Refining a nanobody against a bacterial integron cassette protein

The starting design is a 122-residue nanobody modelled against a putative integron gene cassette protein from bacteria. It sits across a loop and the adjoining strands of the target, reaching the helices beside them. None of these binders has been made or tested, so every structure and binding effect here is a prediction.

Target sequence: MVELTKEFLELEGVIARKSLLDAIQSDQSNPGCERRTFNFNLFDVEIDYVSGSVTVEDAISPCRDELVPLAAFLDVLRSV

Starting nanobody: QVQLVESGGGLVQPGGSLRLSCAASGFDFDDYSMGWYRQAPGKQRELVARFLEEGFGFYADSVKGRFTISGDNAKNTVYLQMNSLKPEDTAVYYCNAPDFSDGSSSSDYDYWGQGTQVTVSS

Predicted complex (target, then binder):
Amino acid sequence: MVELTKEFLELEGVIARKSLLDAIQSDQSNPGCERRTFNFNLFDVEIDYVSGSVTVEDAISPCRDELVPLAAFLDVLRSV
Amino acid sequence: QVQLVESGGGLVQPGGSLRLSCAASGFDFDDYSMGWYRQAPGKQRELVARFLEEGFGFYADSVKGRFTISGDNAKNTVYLQMNSLKPEDTAVYYCNAPDFSDGSSSSDYDYWGQGTQVTVSS
């Protein structure tokens, strides 16, 4: 399920999408780190290359979170 | 039932090459980022490579430039091409399929193959 991920992109908008795509593209060219963390206004995102996963977490209500495969996250990110 | 079947291990001299294969069944391959781990005697199991998407793999520093992970979604198979092998690469190599269905990235719930021995020795 990617419901929280879609909500995140709707609420944080173009700047969040661009930041994530730029970072992932940079890591694809030179994957030197195991994970990246992004603290947006309403959500926190962690990309974990070791497990191949992404966590999206509501920053105000942290029990609201979603763990998705990186491939699924990229599909959603690229489709908006 | 998820099953992971590894093949391709063996004995090779330093500088040699091996290609490991892991055939997966029982799940939608597109939803999982398959990986290879290894464990040498007396050491903790460590990630070797994670297949993230075509043309994009994450590698342990010790294998960068020598190992290549690739996937064939049509066959539900991930490969590890190991070149320029060193005695330090000697280990049991395990195929891994992460399971995120319980909301955790913990490897305790991942799927693992039986392991295939790779021995690099003169």

Residues are numbered sequentially along each chain, without an antibody numbering scheme. The site centres on the target's stretch from Tyr49 to Ser53. The binder's framework residue Leu47 rests on target Val50, whose backbone forms a hydrogen bond with the binder's Arg50 in CDR2. That binding loop also supplies the hydrophobic Leu52, Phe56 and Phe58, which gather around target Tyr49, while CDR3 lays Phe100 across the neighbouring strands.

1. The binder's Leu52 lies against target Tyr49 and Leu70, its Glu53 forms a salt bridge with target Arg78, and its Phe100 covers target Ser51, Gly52, Ser53, Leu67 and Pro69. Is L52M/E53N/F100Y a neutral change as far as binding goes? No, it is predicted to be highly detrimental, and the starting sequence remains the working design. The variant has no reliable pose. Asparagine lacks the charge for a salt bridge, which may matter, but the three effects cannot be separated.

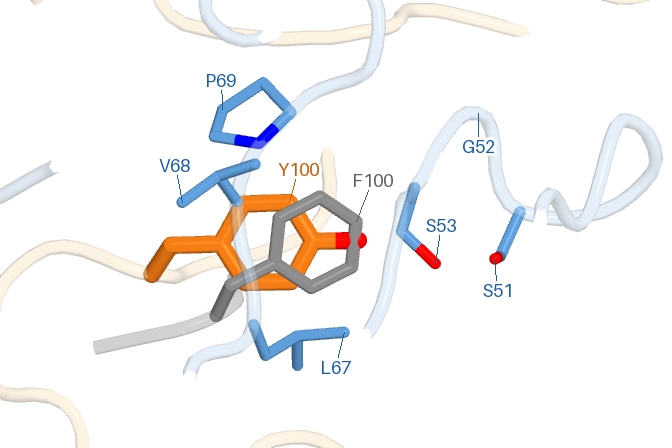
F100Y overlaid on the working design's pose, with the old side chain gray, the new one orange and target residues, including Ser53, Leu67 and Pro69, blue. Throughout, dashed lines are the polar contacts of just the one model drawn; the text follows the consensus of the predictions, so the two can differ.

2. In CDR2, Phe56 meets target Asp27, Gln28 and Tyr49, and Phe58 meets target Glu34, Tyr49 and Val50. Is F56N/F58L likely to make the binder stickier toward the target? No, it is predicted to be far less sticky. No convincing complex emerges, plausibly because the smaller side chains cannot replace two broad rings around the target's tyrosine.

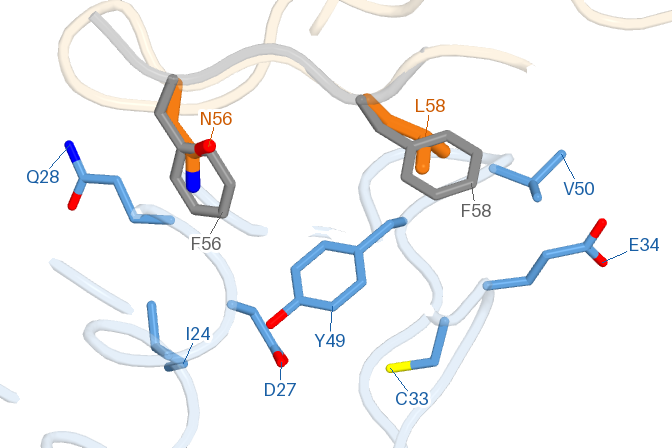
F56N and F58L overlaid on the working design's pose, near target Gln28, Glu34, Tyr49 and Val50.

3. The binder's Gly55 only grazes target Gln28, which its neighbour Phe56 presses against. Does G55L/F56L make this a better binder? No, a much worse one by prediction, with no dependable placement on the target. The loop may need glycine's flexibility, the aromatic ring, or both.

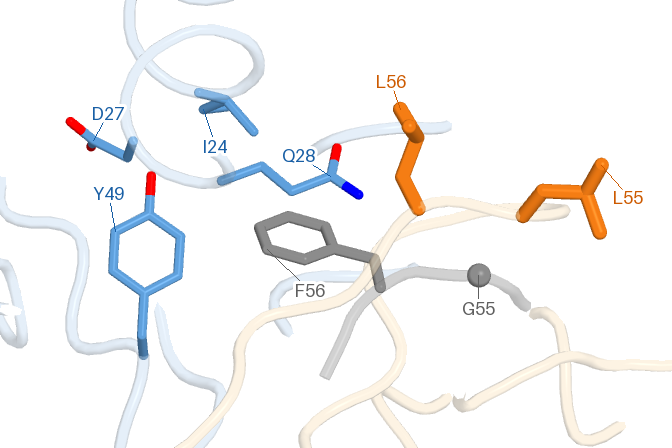
G55L and F56L beside target Ile24, Asp27, Gln28 and Tyr49.

4. Asp30 in CDR1 brushes target Ala71, and Ser105 in CDR3 skims target Ser51, Ser53 and Leu67. Is D30P/F56Y/S105G, which also alters the ring beside target Gln28 and Tyr49, neutral for binding? No, it is computed to be very harmful. The pose is uncertain, so no contact explains the loss, though proline and glycine could each disturb a loop's shape.

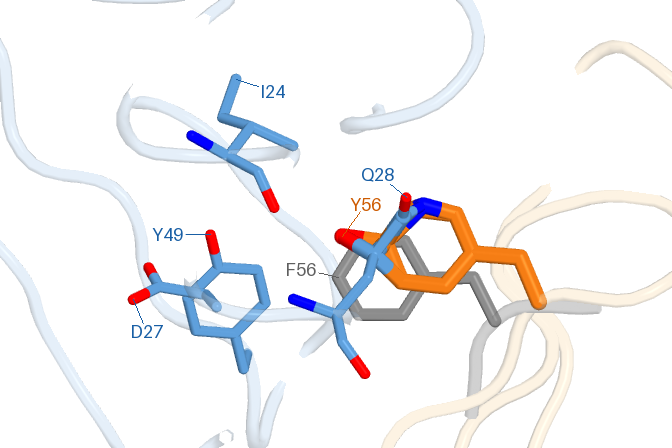
F56Y with target Ile24, Asp27, Gln28 and Tyr49.

5. Ser33 in CDR1 lightly touches target Gly52, and the binder's Gly55 and Ser105 are similarly peripheral. Is S33L/G55Y/S105L likely to make the binder stickier? No, the prediction is for a much weaker grip, without a trustworthy pose. All three substitutions add bulk, so crowding is one possible cause.

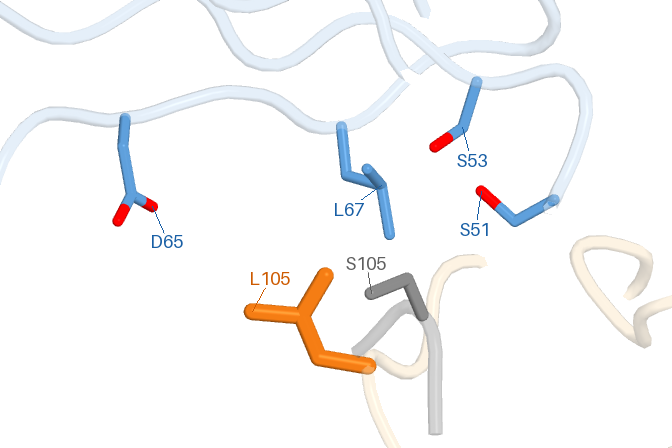
S105L overlaid on the working design's pose, near target Ser51, Ser53, Asp65 and Leu67.

6. Besides bonding to the backbone of target Val50, the binder's Arg50 lies along target Ser51 and Gly52. Further along CDR2, Leu52 meets target Tyr49 and Leu70, and Gly55 grazes target Gln28. Does R50Y/L52M/G55Y make a better binder? No, a far worse one is predicted. It has no clear docking position, perhaps partly because a rigid tyrosine cannot reproduce arginine's hydrogen bond and packing.

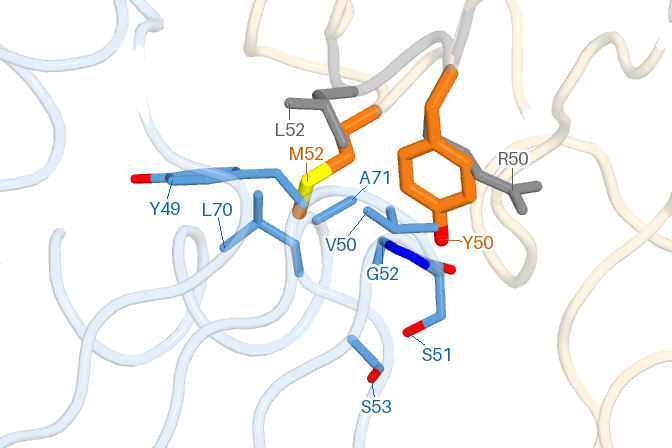
R50Y and L52M overlaid on the working design's pose, with target Tyr49 through Ser53, Leu70 and Ala71.

7. Is D30H/R50W neutral for binding, given the binder's faint Asp30 contact with target Ala71 and its Arg50 bond to target Val50? No, it is predicted to be strongly detrimental. There is no reliable pose to inspect, but a bulky indole seems a poor match for a position facing polar backbone.

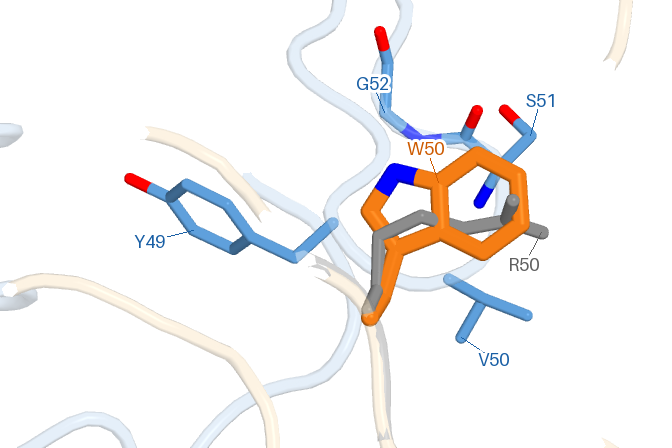
R50W overlaid on the working design's pose, beside target Tyr49, Val50, Ser51 and Gly52.

8. The binder's Phe56 and Phe58 both contact target Tyr49, while its Asp30 sits at the rim near target Ala71. Is D30S/F56W/F58Y likely to make the binder stickier? No, it is expected to be less sticky. Trp56 keeps target Gln28 and Tyr49 and trades Asp27 for Ile24. The binder's Tyr58 and Ser30 keep their predecessors' partners, and its Phe100 gains target Val68. These contacts do not explain the decline.

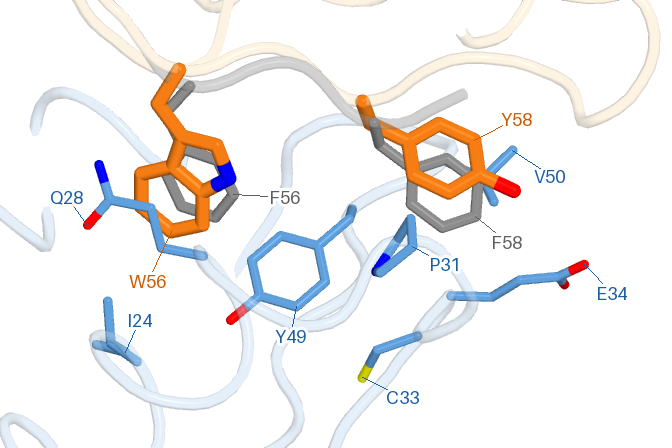
F56W and F58Y among target Ile24, Gln28, Glu34, Tyr49 and Val50.

9. In CDR3, Pro98 just reaches target Ser51 and Ser104 just reaches target Leu67, while in CDR2, Phe56 lies on target Asp27, Gln28 and Tyr49. Does F56W/P98I/S104R make this a better binder? Yes, a far better one by prediction, and it becomes the working design. Trp56 spans target Ile24, Gln28, Tyr49 and Leu70, and Ile98 settles against target Ser51, though Arg104 still only brushes target Leu67. The binder's Ser33 gains a hydrogen bond to the backbone of target Ser51, and its Arg50 and Phe100 add packing against target Val50 and Val68, respectively. The larger ring probably suits the hydrophobic side chains of the target's helices. Yet variant 8 also carries F56W and fares worse, so the credit belongs to the combination.

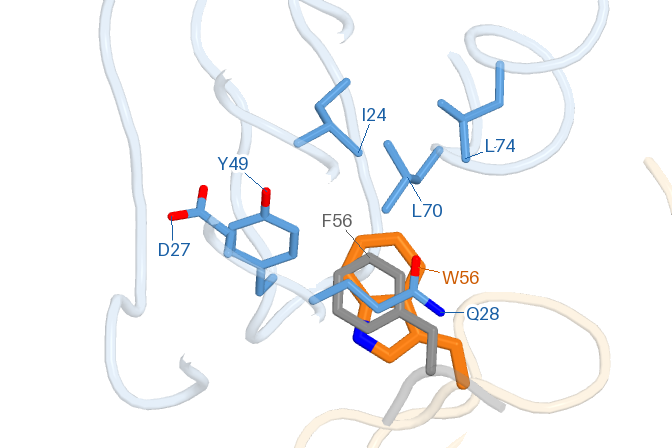
F56W with target Ile24, Gln28, Tyr49, Leu70 and Leu74.

10. Tyr32 in CDR1 has a glancing contact with target Pro69, and Leu52 in CDR2 rests on target Tyr49 and Leu70. Is Y32W/L52M a neutral change? No, its predicted cost is large. Trp32 remains marginal, Met52 keeps both partners and adds target Gly52, and the binder's Lys64 gains a hydrogen bond to the backbone of target Pro31. The contacts give no reason for the loss, a reminder that extra contacts need not mean a better fit.

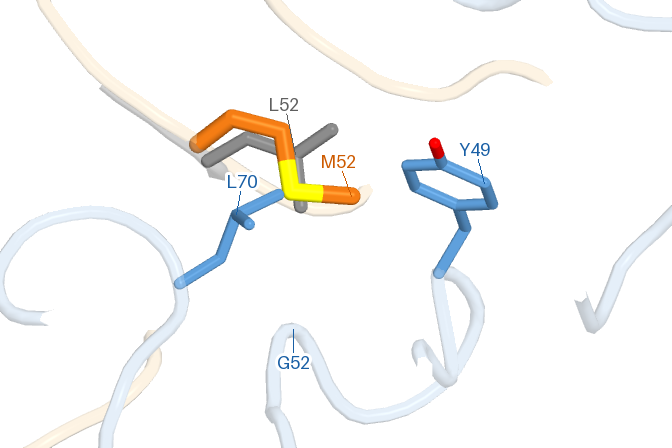
L52M beside target Tyr49, Gly52 and Leu70.

11. The binder's Trp56 reaches from target Ile24 to Leu70, its Phe100 now covers target Ser53, Leu67, Val68 and Pro69, and its Tyr32 skims that same proline. Is Y32R/W56Y/F100W likely to make the binder stickier? No, it is modelled as much less sticky, and its placement is unresolved. Shrinking one central ring while enlarging another may spoil the shape match.

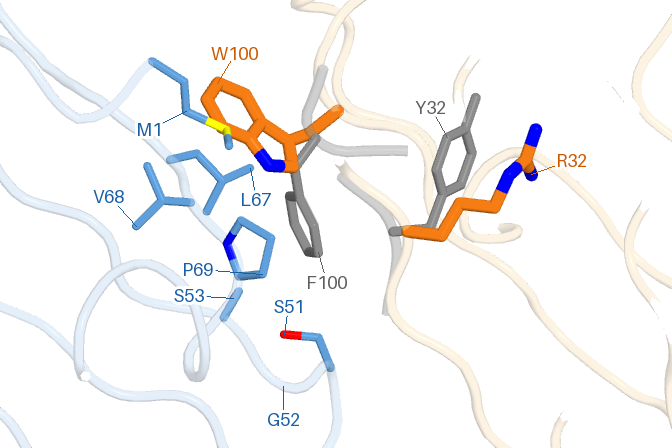
F100W and Y32R overlaid on the working design's pose, near target Met1, Ser53, Leu67 and Pro69.

12. The binder's Phe58 now lies against target Cys33, Glu34, Tyr49 and Val50. Its Asp30 brushes target Met1 and Pro69, and its Gly55 brushes target Gln28. Does D30E/G55D/F58K make a better binder? No, a worse one is predicted. Glu30 and Asp55 stay peripheral. Lys58 hydrogen-bonds to the backbone of target Cys33 and keeps Glu34 and Tyr49 but loses Val50, while the binder's Leu52 loses target Tyr49. A new polar bond apparently fails to repay the lost hydrophobic packing.

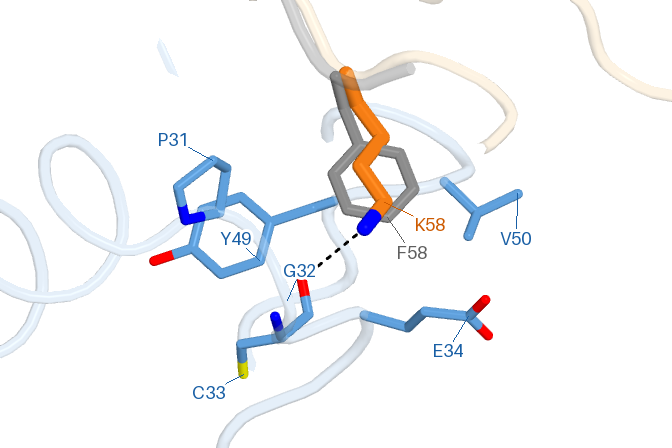
F58K with target Cys33, Glu34, Tyr49 and Val50.

13. Gly103 in CDR3 forms a backbone-to-backbone hydrogen bond with target Leu67, and Phe58 in CDR2 covers the patch around target Glu34 and Tyr49. Is F58Y/G103F neutral for binding? No, it is predicted to be severely detrimental, leaving no credible pose. Replacing glycine may distort CDR3, although F58Y is also suspect, since variant 8 shares it.

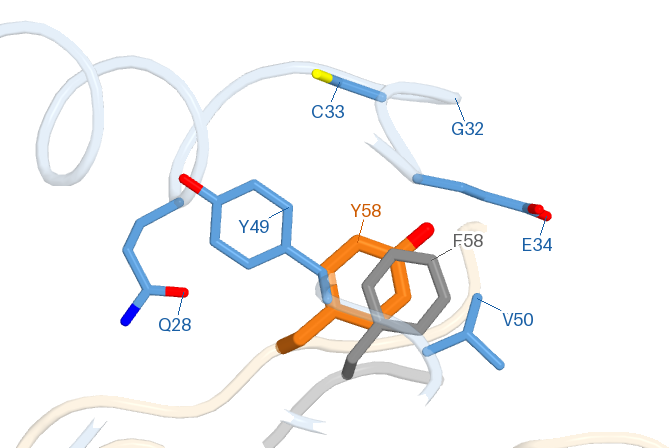
F58Y near target Gln28, Cys33, Glu34, Tyr49 and Val50.

14. The binder's Arg50 holds target Val50, Ser51 and Gly52, its Ile98 presses on target Ser51, and its Asp31 grazes target Met1 and Pro69. Is D31N/R50N/I98Q likely to make the binder stickier? No, computed binding is far poorer. Asn31 changes little, while Asn50 keeps the hydrogen bond to target Val50 but loses arginine's packing. Gln98 hardly reaches target Ser51, and the binder's Leu52 loses target Tyr49, though its Lys64 gains a bond to the backbone of target Pro31. This suggests that the central stretch needs close packing as well as hydrogen bonds.

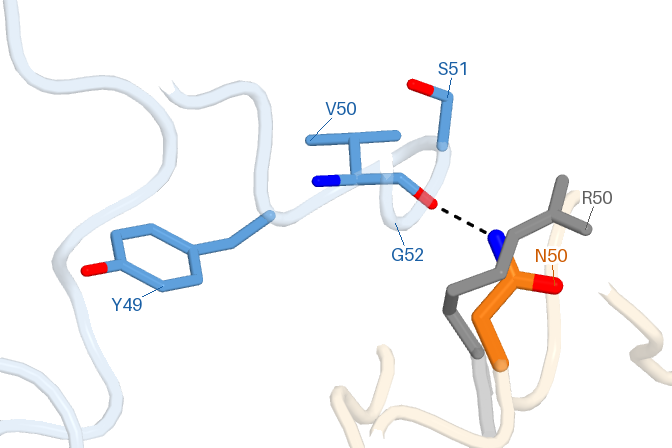
R50N beside target Tyr49, Val50, Ser51 and Gly52.

15. The binder's Gly55 and Arg104 make only slight contact, with target Gln28 and Leu67 respectively. Does G55Q/R104M make a better binder? No, the prediction is much worse, with no settled pose. Such faint contacts cannot explain it. Glycine may support the shape of CDR2, or arginine's charge may complement the target's nearby Asp65 and Glu66.

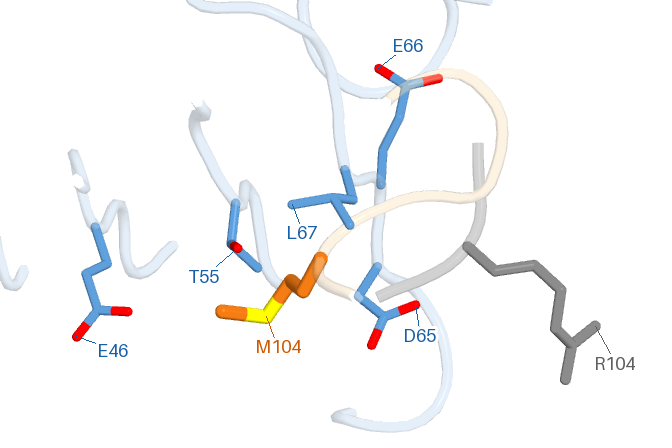
R104M overlaid on the working design's pose, near target Glu46, Asp65, Glu66 and Leu67.

16. The binder's Leu52 sits on target Tyr49 and Leu70, and its Phe100 on target Ser53 and Leu67 through Pro69. Is L52V/F100W a neutral change? No, it is predicted to do great harm, and the complex cannot be placed reliably. Both positions stay hydrophobic, so shape is the likelier problem: valine may be too short, or tryptophan too large.

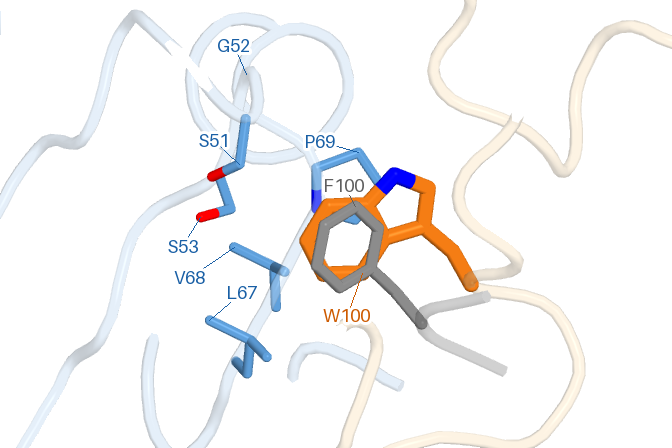
F100W with target Ser51 through Ser53 and Leu67 through Pro69.

17. The binder's Ser33 hydrogen-bonds to the backbone of target Ser51, and its Ser105 now rests against target Asp65. Is S33T/S105R likely to make the binder stickier? Yes, it is predicted to be stickier, and it becomes the working design. Thr33 keeps the hydrogen bond and adds contact with target Gly52 and Pro69, while Arg105 lies against target Leu67. In exchange, the binder's Arg50 loses target Gly52, its Phe100 loses target Val68, and its Gly103 loses the backbone bond to target Leu67. Threonine's extra methyl plausibly fills a small gap while preserving the hydroxyl, but either substitution could drive the gain.

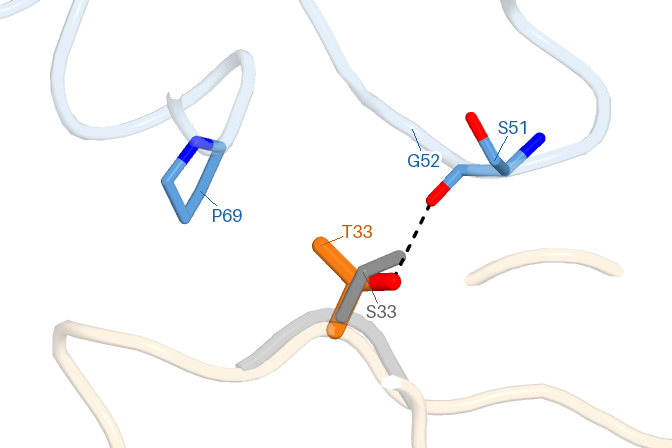
S33T beside target Ser51, Gly52 and Pro69.

The best design overall is variant 17, which carries S33T/F56W/P98I/S104R/S105R relative to the start. It is predicted to bind far better than the starting nanobody, and its interface is modelled with confidence.

Final sequence: QVQLVESGGGLVQPGGSLRLSCAASGFDFDDYTMGWYRQAPGKQRELVARFLEEGWGFYADSVKGRFTISGDNAKNTVYLQMNSLKPEDTAVYYCNAIDFSDGRRSSDYDYWGQGTQVTVSS

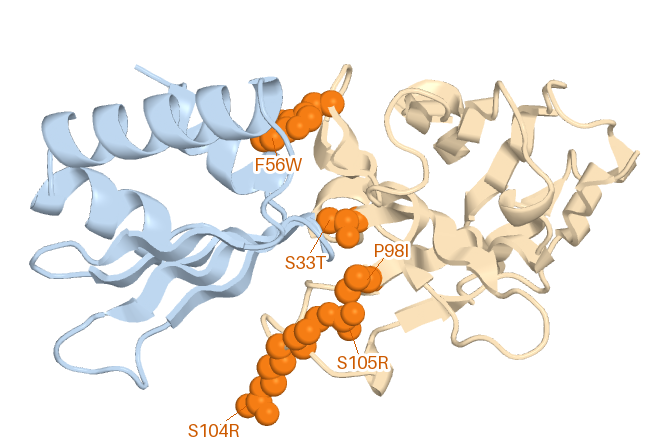
The whole final complex, with the target pale blue, the binder pale orange and the side chains that differ from the start as orange spheres.

So what does this target want from a binder? The predictions favor a hydrophobic cluster around target Tyr49, built from the binder's Leu52, Trp56 and Phe58, with the tryptophan extending to target Ile24 and Leu70. Along target Val50 to Gly52, they favor side chains that both hydrogen-bond to the backbone and pack against it, as the binder's Arg50 and Thr33 do, supported by its aliphatic Leu47 and Ile98. On the neighbouring strands, the favored design puts Phe100 over target Ser53, Leu67 and Pro69, with arginines at binder positions 104 and 105 near target Leu67. It also keeps the acidic Glu53 opposite target Arg78.

The predictions disfavor variants that replace the binder's Arg50, Leu52, Phe58 or Phe100, even with similar residues, and those that give its Gly55 or Gly103 a side chain. Variants with asparagine, leucine or tyrosine at binder position 56 also fare poorly. Because every variant combines substitutions, these preferences are inferences about individual positions. Together they favor keeping the central contacts and adding closely fitted packing around them.